# Minibinder against a Pseudomonas azerbaijanorientalis calcium-binding protein

Target: GDDQLMLARGYASGGNGNDILDVRTALVGAAVNLSGDAGSDIYRVGNATNTVINDYRIGSADLNVVEFAVGIDPASLQLSRSNYYDLIVTFANGRTVTVGTQLYSADPNGEYGVQEFRFADGSVW

Starting binder: QSSSRYRYVVPLKGKSEESAYMDFSKEELPAMLKVKKEMSKLVKERDGKSTTPDEAIKIYEKNGFNVKLEPYDN

Here is the predicted structure of the unmutated complex.
């Protein structure tokens, strides 16, 4: 079913359904690994953790979203590529959000990575 | 899957195939997000049925990619 998970550290999977995976209250400096699996999922992230999101779903055509916490300025973010296809978003404090396979462009069904990045000021990428 | 016999090669227009995998362009991310969203919406509207190559090529080209479809031989 649809879940809302708040995670202090470690790994979480939302399973089937439309899930919210929220690490904005996680322990400072924690490493957090997230997977929404099937469904349209929202990953709520901040600069307190180093977060890895692995979001690939065969046969699923969903809208998956990263939402950045209040206070995260889009202009302050640095973007880079790792391992050919991974997107690294680096915050001003040096912590990162990594979205696995986000940059895999040979994706004719939209199955890899997320489809939208949202900021608290209402802007999107 | 629509890619079982063929691979998509999808550089941004004006870039080589190699640069699509080796270099990062900040302009690439918005274009790629639009492609993924359009693909996902189309597949969802048909209950998960994959895009055809013709459909995928149109969506890629609309969003600034110079797509090629090559036979998969390795």
């Amino acid at each position: 079913g649809d879940d809302q998970l708040m995670l202090a550290r470690g790994y979480a999977s939302g399973g089937n359904g439309n899930d919210i995976l929220d690490v904005r209250t996680a322990l400072v400096g924690a490493a957090v690994n997230l997977s929404g699996d099937a469904g349209s999922d929202i990953y709520r992230v901040g600069n307190a953790t180093n977060t890895v999101i692995n979001d690939y779903r065969i046969g699923s055509a969903d809208l998956n979203v990263v939402e950045f916490a209040v206070g995260i300025d889009p202009a302050s973010l640095q973007l880079s590529r790792s391992n050919y296809y991974d997107l690294i978003v680096t915050f001003a404090n040096g912590r990162t959000v990594t979205v696995g396979t986000q940059l895999y462009s040979a994706d004719p069904n939209g199955e890899y990575g997320v489809q939208e990045f949202r900021f608290a000021d209402g802007s999107v990428w | 899957q629509s890619s079982s016999r063929y691979r998509y090669v999808v550089p941004l227009k004006g870039k080589s195939e190699e640069s699509a995998y080796m270099d990062f362009s900040k302009e690439e991310l918005p274009a790629m997000l639009k492609v993924k969203k359009e693909m996902s919406k189309l597949v969802k509207e048909r209950d998960g049925k994959s895009t055809t190559p013709d459909e995928a090529i149109k969506i890629y080209e609309k969003n600034g990619f110079n797509v090629k479809l090559e036979p998969y031989d390795n």

All structures and changes in binding described here are predicted, not measured.

## Contacts along the target's loops and strands

Mutant Y21F, M39K, T51Y, Y60L; predicted target binding is greatly diminished relative to the template (the best design so far, here the starting binder). In the template, Tyr21 rests on the target's Tyr85, while Met39, Thr51 and Tyr60 hold the target loop from Ser105 to Asn109, the latter two through hydrogen bonds. Leucine cannot make the tyrosine's hydroxyl bonds, which may contribute, but the mutant cannot be placed reliably.

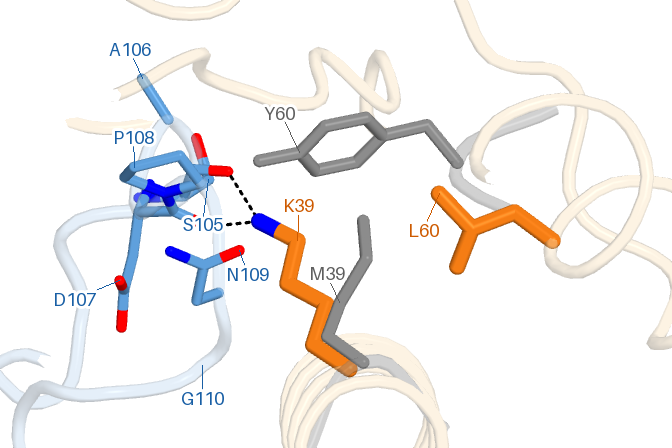
M39K and Y60L beside target residues Ser105 to Gly110, with old side chains gray, new ones orange and target residues blue. Each close-up shows one of several predicted models, with close polar atoms joined by dashes; only those that persist from model to model count as bonds in the text.

When D23E and F24Y are introduced, the modelled complex is weaker. In the binder loop before helix 2, Asp23 bonds through its backbone to the target's Arg81, and Phe24 lies against the target's Leu79, Leu87 and Leu103. A hydroxyl may suit those leucines poorly, though the mutant's position is uncertain.

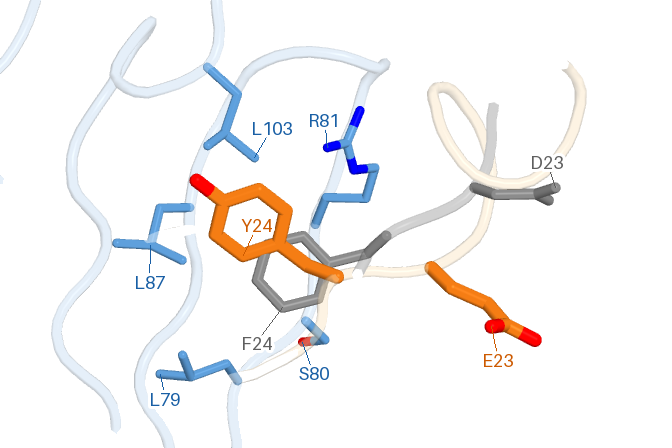
F24Y and D23E near the target's Leu79, Arg81, Leu87 and Leu103.

In silico, the A20V, M22R, F24H, K36Y variant's affinity falls far below the template's, and no dependable complex emerges. The template's Ala20 backbone bonds to the target's Arg81, and Met22 touches its Tyr84. Lys36, on binder helix 2, forms a salt bridge with the target's Asp107 and bonds to the nearby backbone. Tyrosine lacks that charge, and histidine is more polar than Phe24, so several losses may combine.

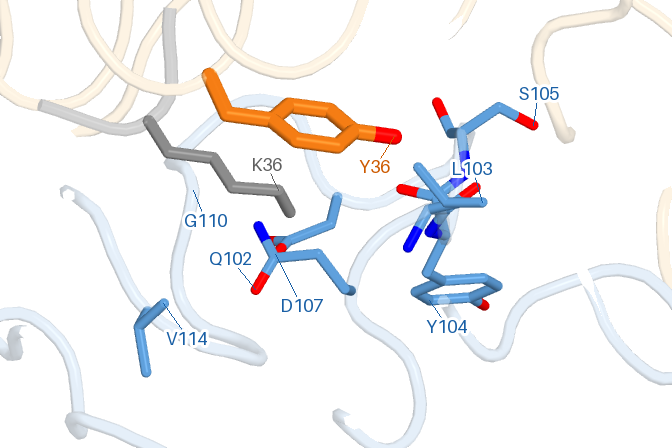
K36Y near the target's Gln102, Tyr104 and Asp107.

Mutant Y8L, M22F, L33I, S40V; computed binding is sharply diminished. In the template, Tyr8 covers the target's Ala106 and Pro108, Leu33 meets its Phe117 and Trp125, and Ser40 bonds to its Gly110 backbone. Valine has no hydroxyl for that bond, but without a trustworthy pose no replacement can be singled out.

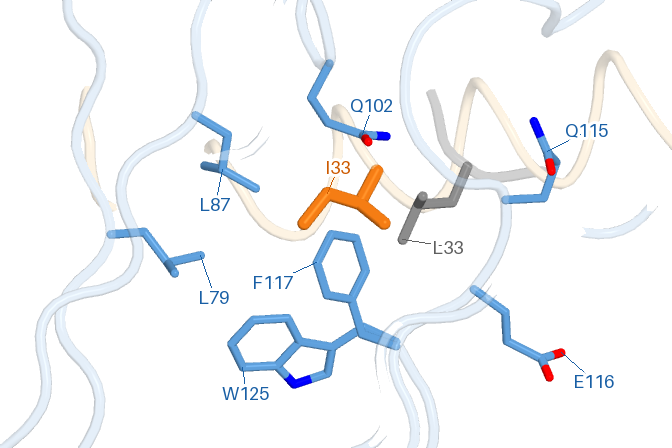
L33I among the target's Leu87, Phe117 and Trp125.

## Helix 2 and its surroundings

When K26Y, L33Q, K36A and S40R are introduced, the predicted complex is much weaker and its arrangement unresolved. Binder Lys26 has no stable contact to lose. The other replacements put a polar group where Leu33 meets the target's aromatic rings, remove the Lys36 charge and add bulk at Ser40, all plausible costs.

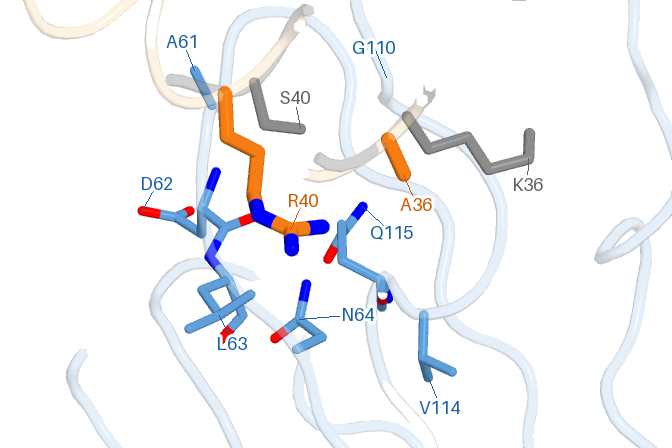
S40R and K36A near the target's Asp62, Gly110 and Gln115, with the variant laid onto the earlier design's pose.

In silico, the P30I, P53D variant's affinity improves over the template's. Neither proline has a steady target contact, and nor does Asp53 in helix 3, but Ile30 reaches the target's Leu79 and Trp125. The binder shifts: Lys26 gains a bond to the target's Pro74 backbone, while Phe24 leaves Leu79 and Leu103. The added hydrophobic contact is a likely benefit, though removing prolines may also help the helices. This mutant becomes the template.

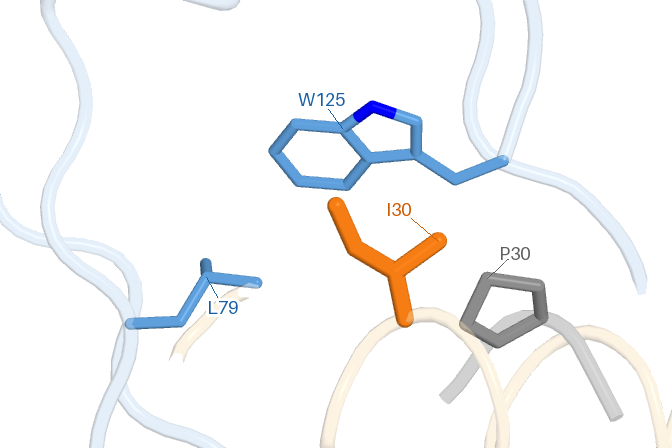
P30I beside the target's Leu79 and Trp125.

Mutant K36Q, S40A; predicted binding is diminished. The template's Lys36 pairs with the target's Asp107 and bonds to the backbone of Gln102 and Tyr104, whereas neutral Gln36 only grazes this site. Ala40 keeps the serine's contacts with the target's Arg57 and Gly110, so the missing lysine is the likelier cause.

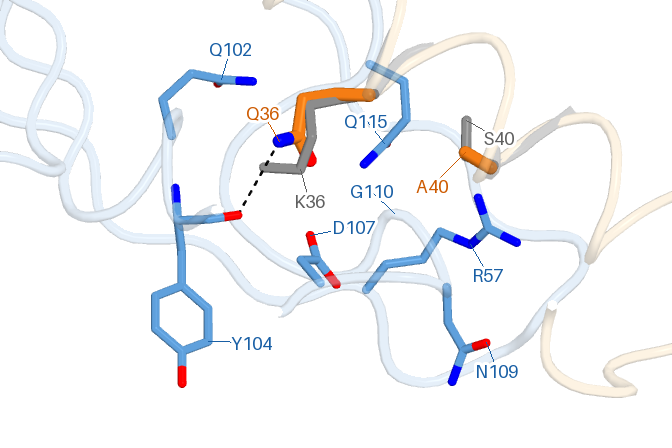
K36Q and S40A near the target's Arg57, Gln102, Tyr104, Asp107 and Gly110.

When V43A and Y60L are introduced, the modelled complex is weaker. Binder residue 43 trades the target's Asn109 for its Ser60 and Ala61. On helix 3, Leu60 loses the tyrosine's bond to the target's Ser105 backbone and makes no lasting contact. The binder shifts, and Phe24 returning to the target's leucines apparently does not compensate.

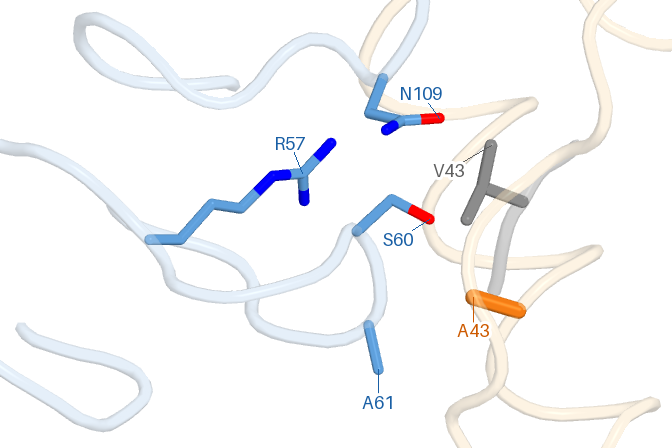
V43A near the target's Ser60, Ala61 and Asn109.

In silico, the S40D, V43I variant's affinity declines steeply. Asp40 gains a salt bridge with the target's Arg57, and Ile43 touches its Asn109 as valine does. However, binder Lys36 exchanges its bonds to the target's Gln102 and Tyr104 for one to Tyr112. The new charge pair may come at the cost of unsettling the lysine.

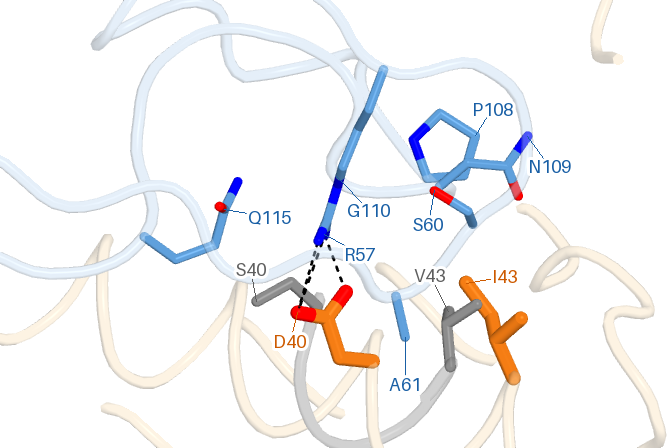
S40D and V43I near the target's Arg57, Asn109 and Gly110.

Mutant K26L, K36E, M39E, D53V; expected binding is greatly diminished, with no reliable placement. Leucine cannot reproduce Lys26's bonds to the target's Pro74 and Leu77 backbone. The glutamates replace the partner of the target's Asp107 and the methionine covering its Pro108 and Asn109, probably bringing repulsion to this acidic loop. Binder Asp53 has no steady contact to lose.

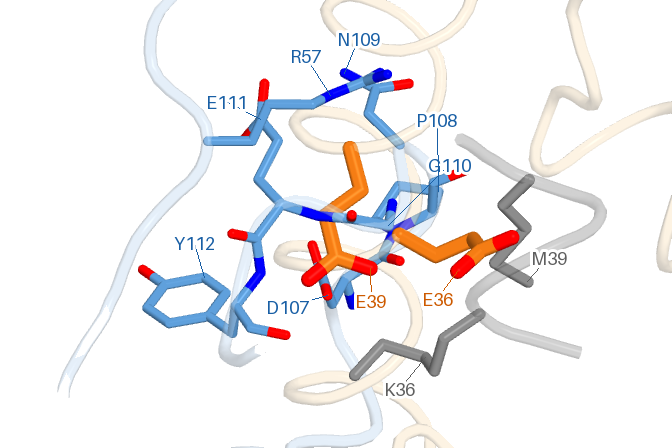
K36E and M39E near the target's Asp107, Pro108 and Glu111, with the variant laid onto the earlier design's pose.

When I30R and S40K are introduced, the predicted complex is far weaker. Arg30 keeps the isoleucine's contact with the target's Trp125 but loses Leu79. Lys40 gives up the target's Arg57 and reaches the backbone of its Ser60 and Asp62. A charge on the hydrophobic patch and a long side chain at position 40 may each fit poorly despite the new bonds.

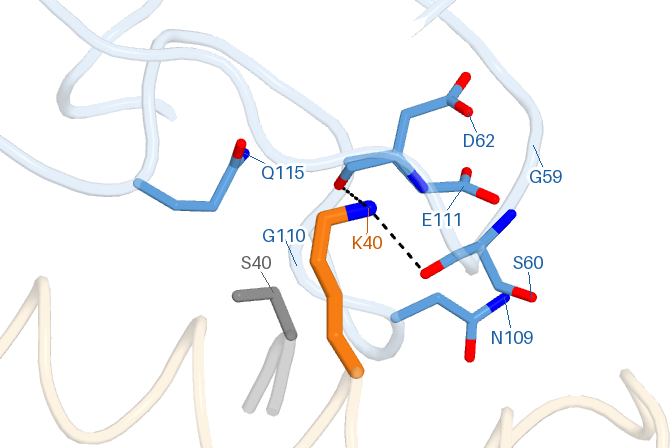
S40K near the target's Ser60, Asp62, Gly110 and Gln115.

In silico, the L33I, V43S, G48E, I57V variant's affinity improves, and it becomes the template. Ile33 retains the leucine's contacts with the target's Leu87, Phe117 and Trp125, dropping Gln102. Ser43 replaces valine's contact with the target's Asn109 by a hydrogen bond to its Arg57. Binder Glu48, like the glycine, only brushes the target, and residue 57 stays clear of it. Binder Lys44, Asp47 and Lys49 also gain bonds to the target loop spanning Arg57 to Ser60. This polar network may explain the gain, though no replacement is tested alone.

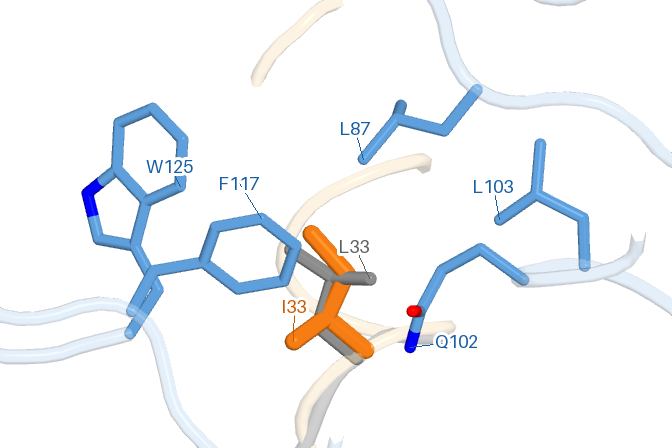
L33I beside the target's Leu87, Phe117 and Trp125.

## Strand 1 and the flanking loops

Mutant P11Y, L12I; predicted binding is enhanced. Both positions lie on binder strand 1 and have no steady target contact before or after, so contacts do not explain the result. Replacing proline might favor a more regular strand. Both replacements are carried into the template.

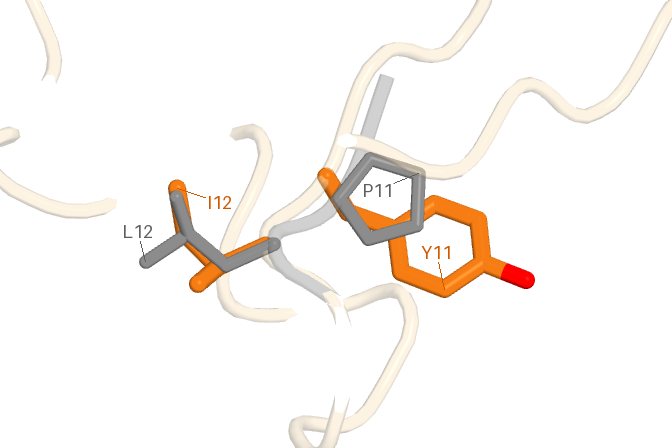
P11Y and L12I, with no target residue close enough to be drawn.

When A20G and K49M are introduced, the modelled complex is weaker. Gly20 loses alanine's backbone bond to the target's Arg81. Met49 still lies along the target's loops but lacks the lysine's salt bridge to Glu111 and its bonds to the Arg57 and Ile58 backbone. This suggests that the site wants a charged tip as well as a long chain, although glycine's flexibility could also contribute.

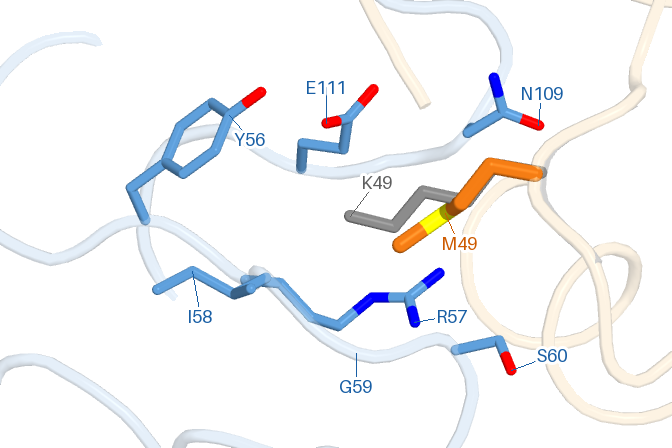
K49M near the target's Arg57, Ile58 and Glu111.

In silico, the Y8L, T51R variant's affinity drops far below the template's. Leu8 keeps the backbone bond to the target's Ser105 but loses tyrosine's contact with Ala106. Arg51 stays against the target's Pro108 without threonine's hydrogen bonds to Asn109. Both changes plausibly loosen the hold on this loop.

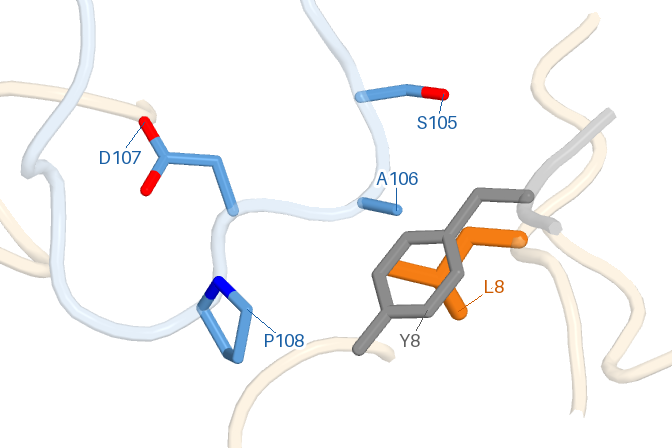
Y8L beside the target's Ser105 to Pro108.

## The face of helix 2 and its neighbors

Mutant V10F, K26F, L29D, M39L; computed binding is greatly diminished. Phe10 meets the target's Ser105 more fully than valine does, but Phe26 loses lysine's bonds to the target's Pro74 and Leu77, and Leu39 loses methionine's contact with Asn109. Asp29 forms a salt bridge with the target's Arg81, abandoning leucine's contacts with Leu79, Ser80 and Leu103. The charge pair appears not to repay these losses.

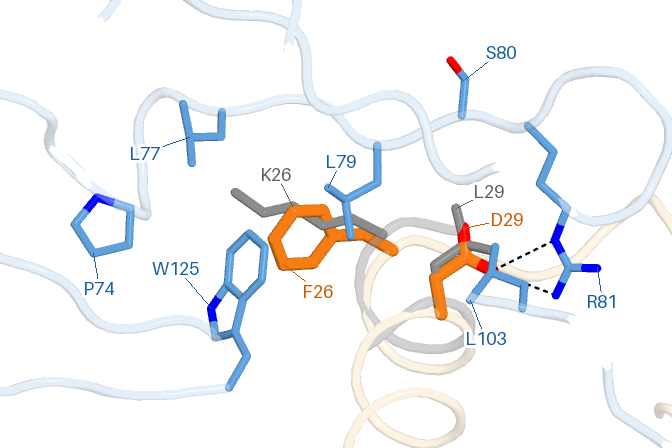
K26F and L29D near the target's Pro74, Leu77, Leu79, Arg81 and Leu103.

When S4V, Y6F, K36D and S40P are introduced, the predicted complex is much weaker. Binder residues 4 and 6 lose faint contacts with the target's Ala106. Asp36 bonds to the target's Gln115 in place of the lysine's partners, and Pro40 leaves Arg57, Gly110 and Gln115, merely skimming Asn109. The binder shifts, perhaps because the charge is reversed and proline strains helix 2.

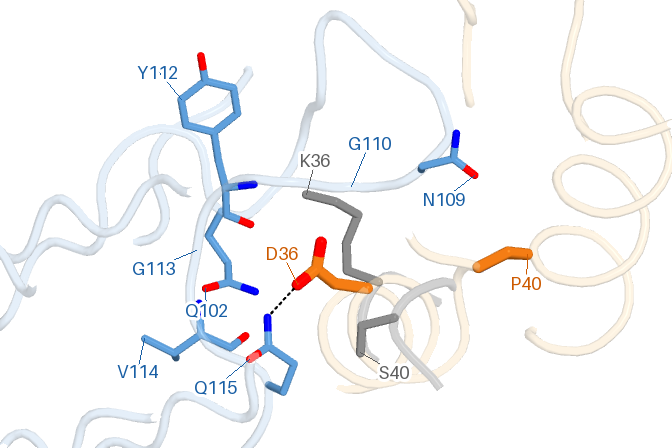
K36D and S40P near the target's Gln102, Asn109, Gly110 and Gln115.

In silico, the Y8F, K36D variant's affinity declines sharply. Phe8 retains tyrosine's contacts with the target's Ser105 but loses Ala106. Asp36 again bonds to the target's Gln115 and sits near Asp107, turning a salt bridge into a meeting of like charges. That is the likelier cause, consistent with the decline of every mutant lacking Lys36.

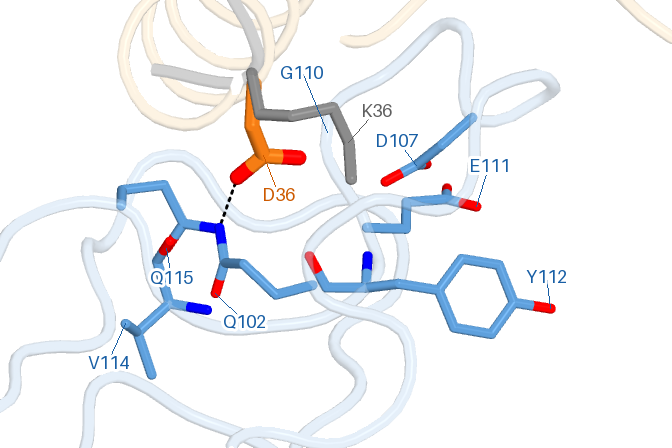
K36D near the target's Asp107 and Gln115.

## What the target wants from a binder

The best design carries P11Y, L12I, P30I, L33I, V43S, G48E, P53D and I57V. It has a confidently modelled interface and is predicted to bind far better than the starting binder.

Final binder: QSSSRYRYVVYIKGKSEESAYMDFSKEELIAMIKVKKEMSKLSKERDEKSTTDDEAVKIYEKNGFNVKLEPYDN

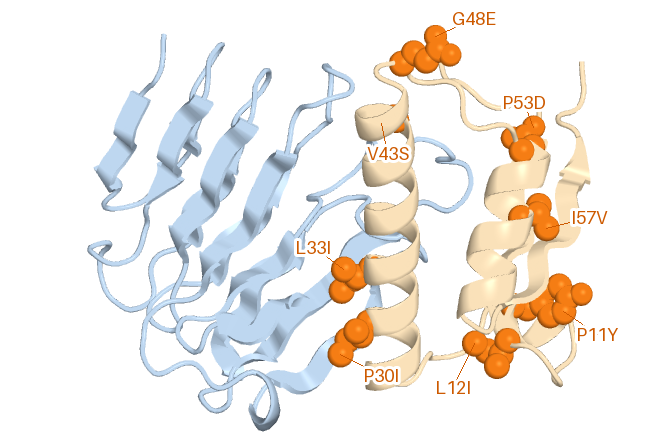
The whole final complex, with the target pale blue, the binder pale orange and side chains that differ from the start as orange spheres.

Every mutant combines replacements, so preferences at single positions are inferences. The predictions favor aliphatic side chains at binder positions 29, 30 and 33, covering the target's Leu79, Leu87, Leu103, Phe117 and Trp125. They also favor lysines that reach backbone carbonyls: Lys26 at the target's Pro74 and Leu77, Lys36 at its Gln102 and Tyr104, and Lys49 at its Arg57 and Ile58. Lys36 and Lys49 additionally pair with the target's Asp107 and Glu111.

Against the target's loops, the favored binder has small serines at 40 and 43 near Arg57, with Tyr8, Met39, Thr51 and Tyr60 holding the stretch from Ser105 to Asn109. The backbone of binder Ala20 and Met22 engages the target's Arg81.

The predictions disfavor removing or reversing the Lys36 charge, putting charges on the hydrophobic patch, placing bulk, charge or proline at binder position 40, and giving up the hydrogen bonds of Thr51 or Tyr60. A new salt bridge appears to be a poor trade when it displaces these contacts.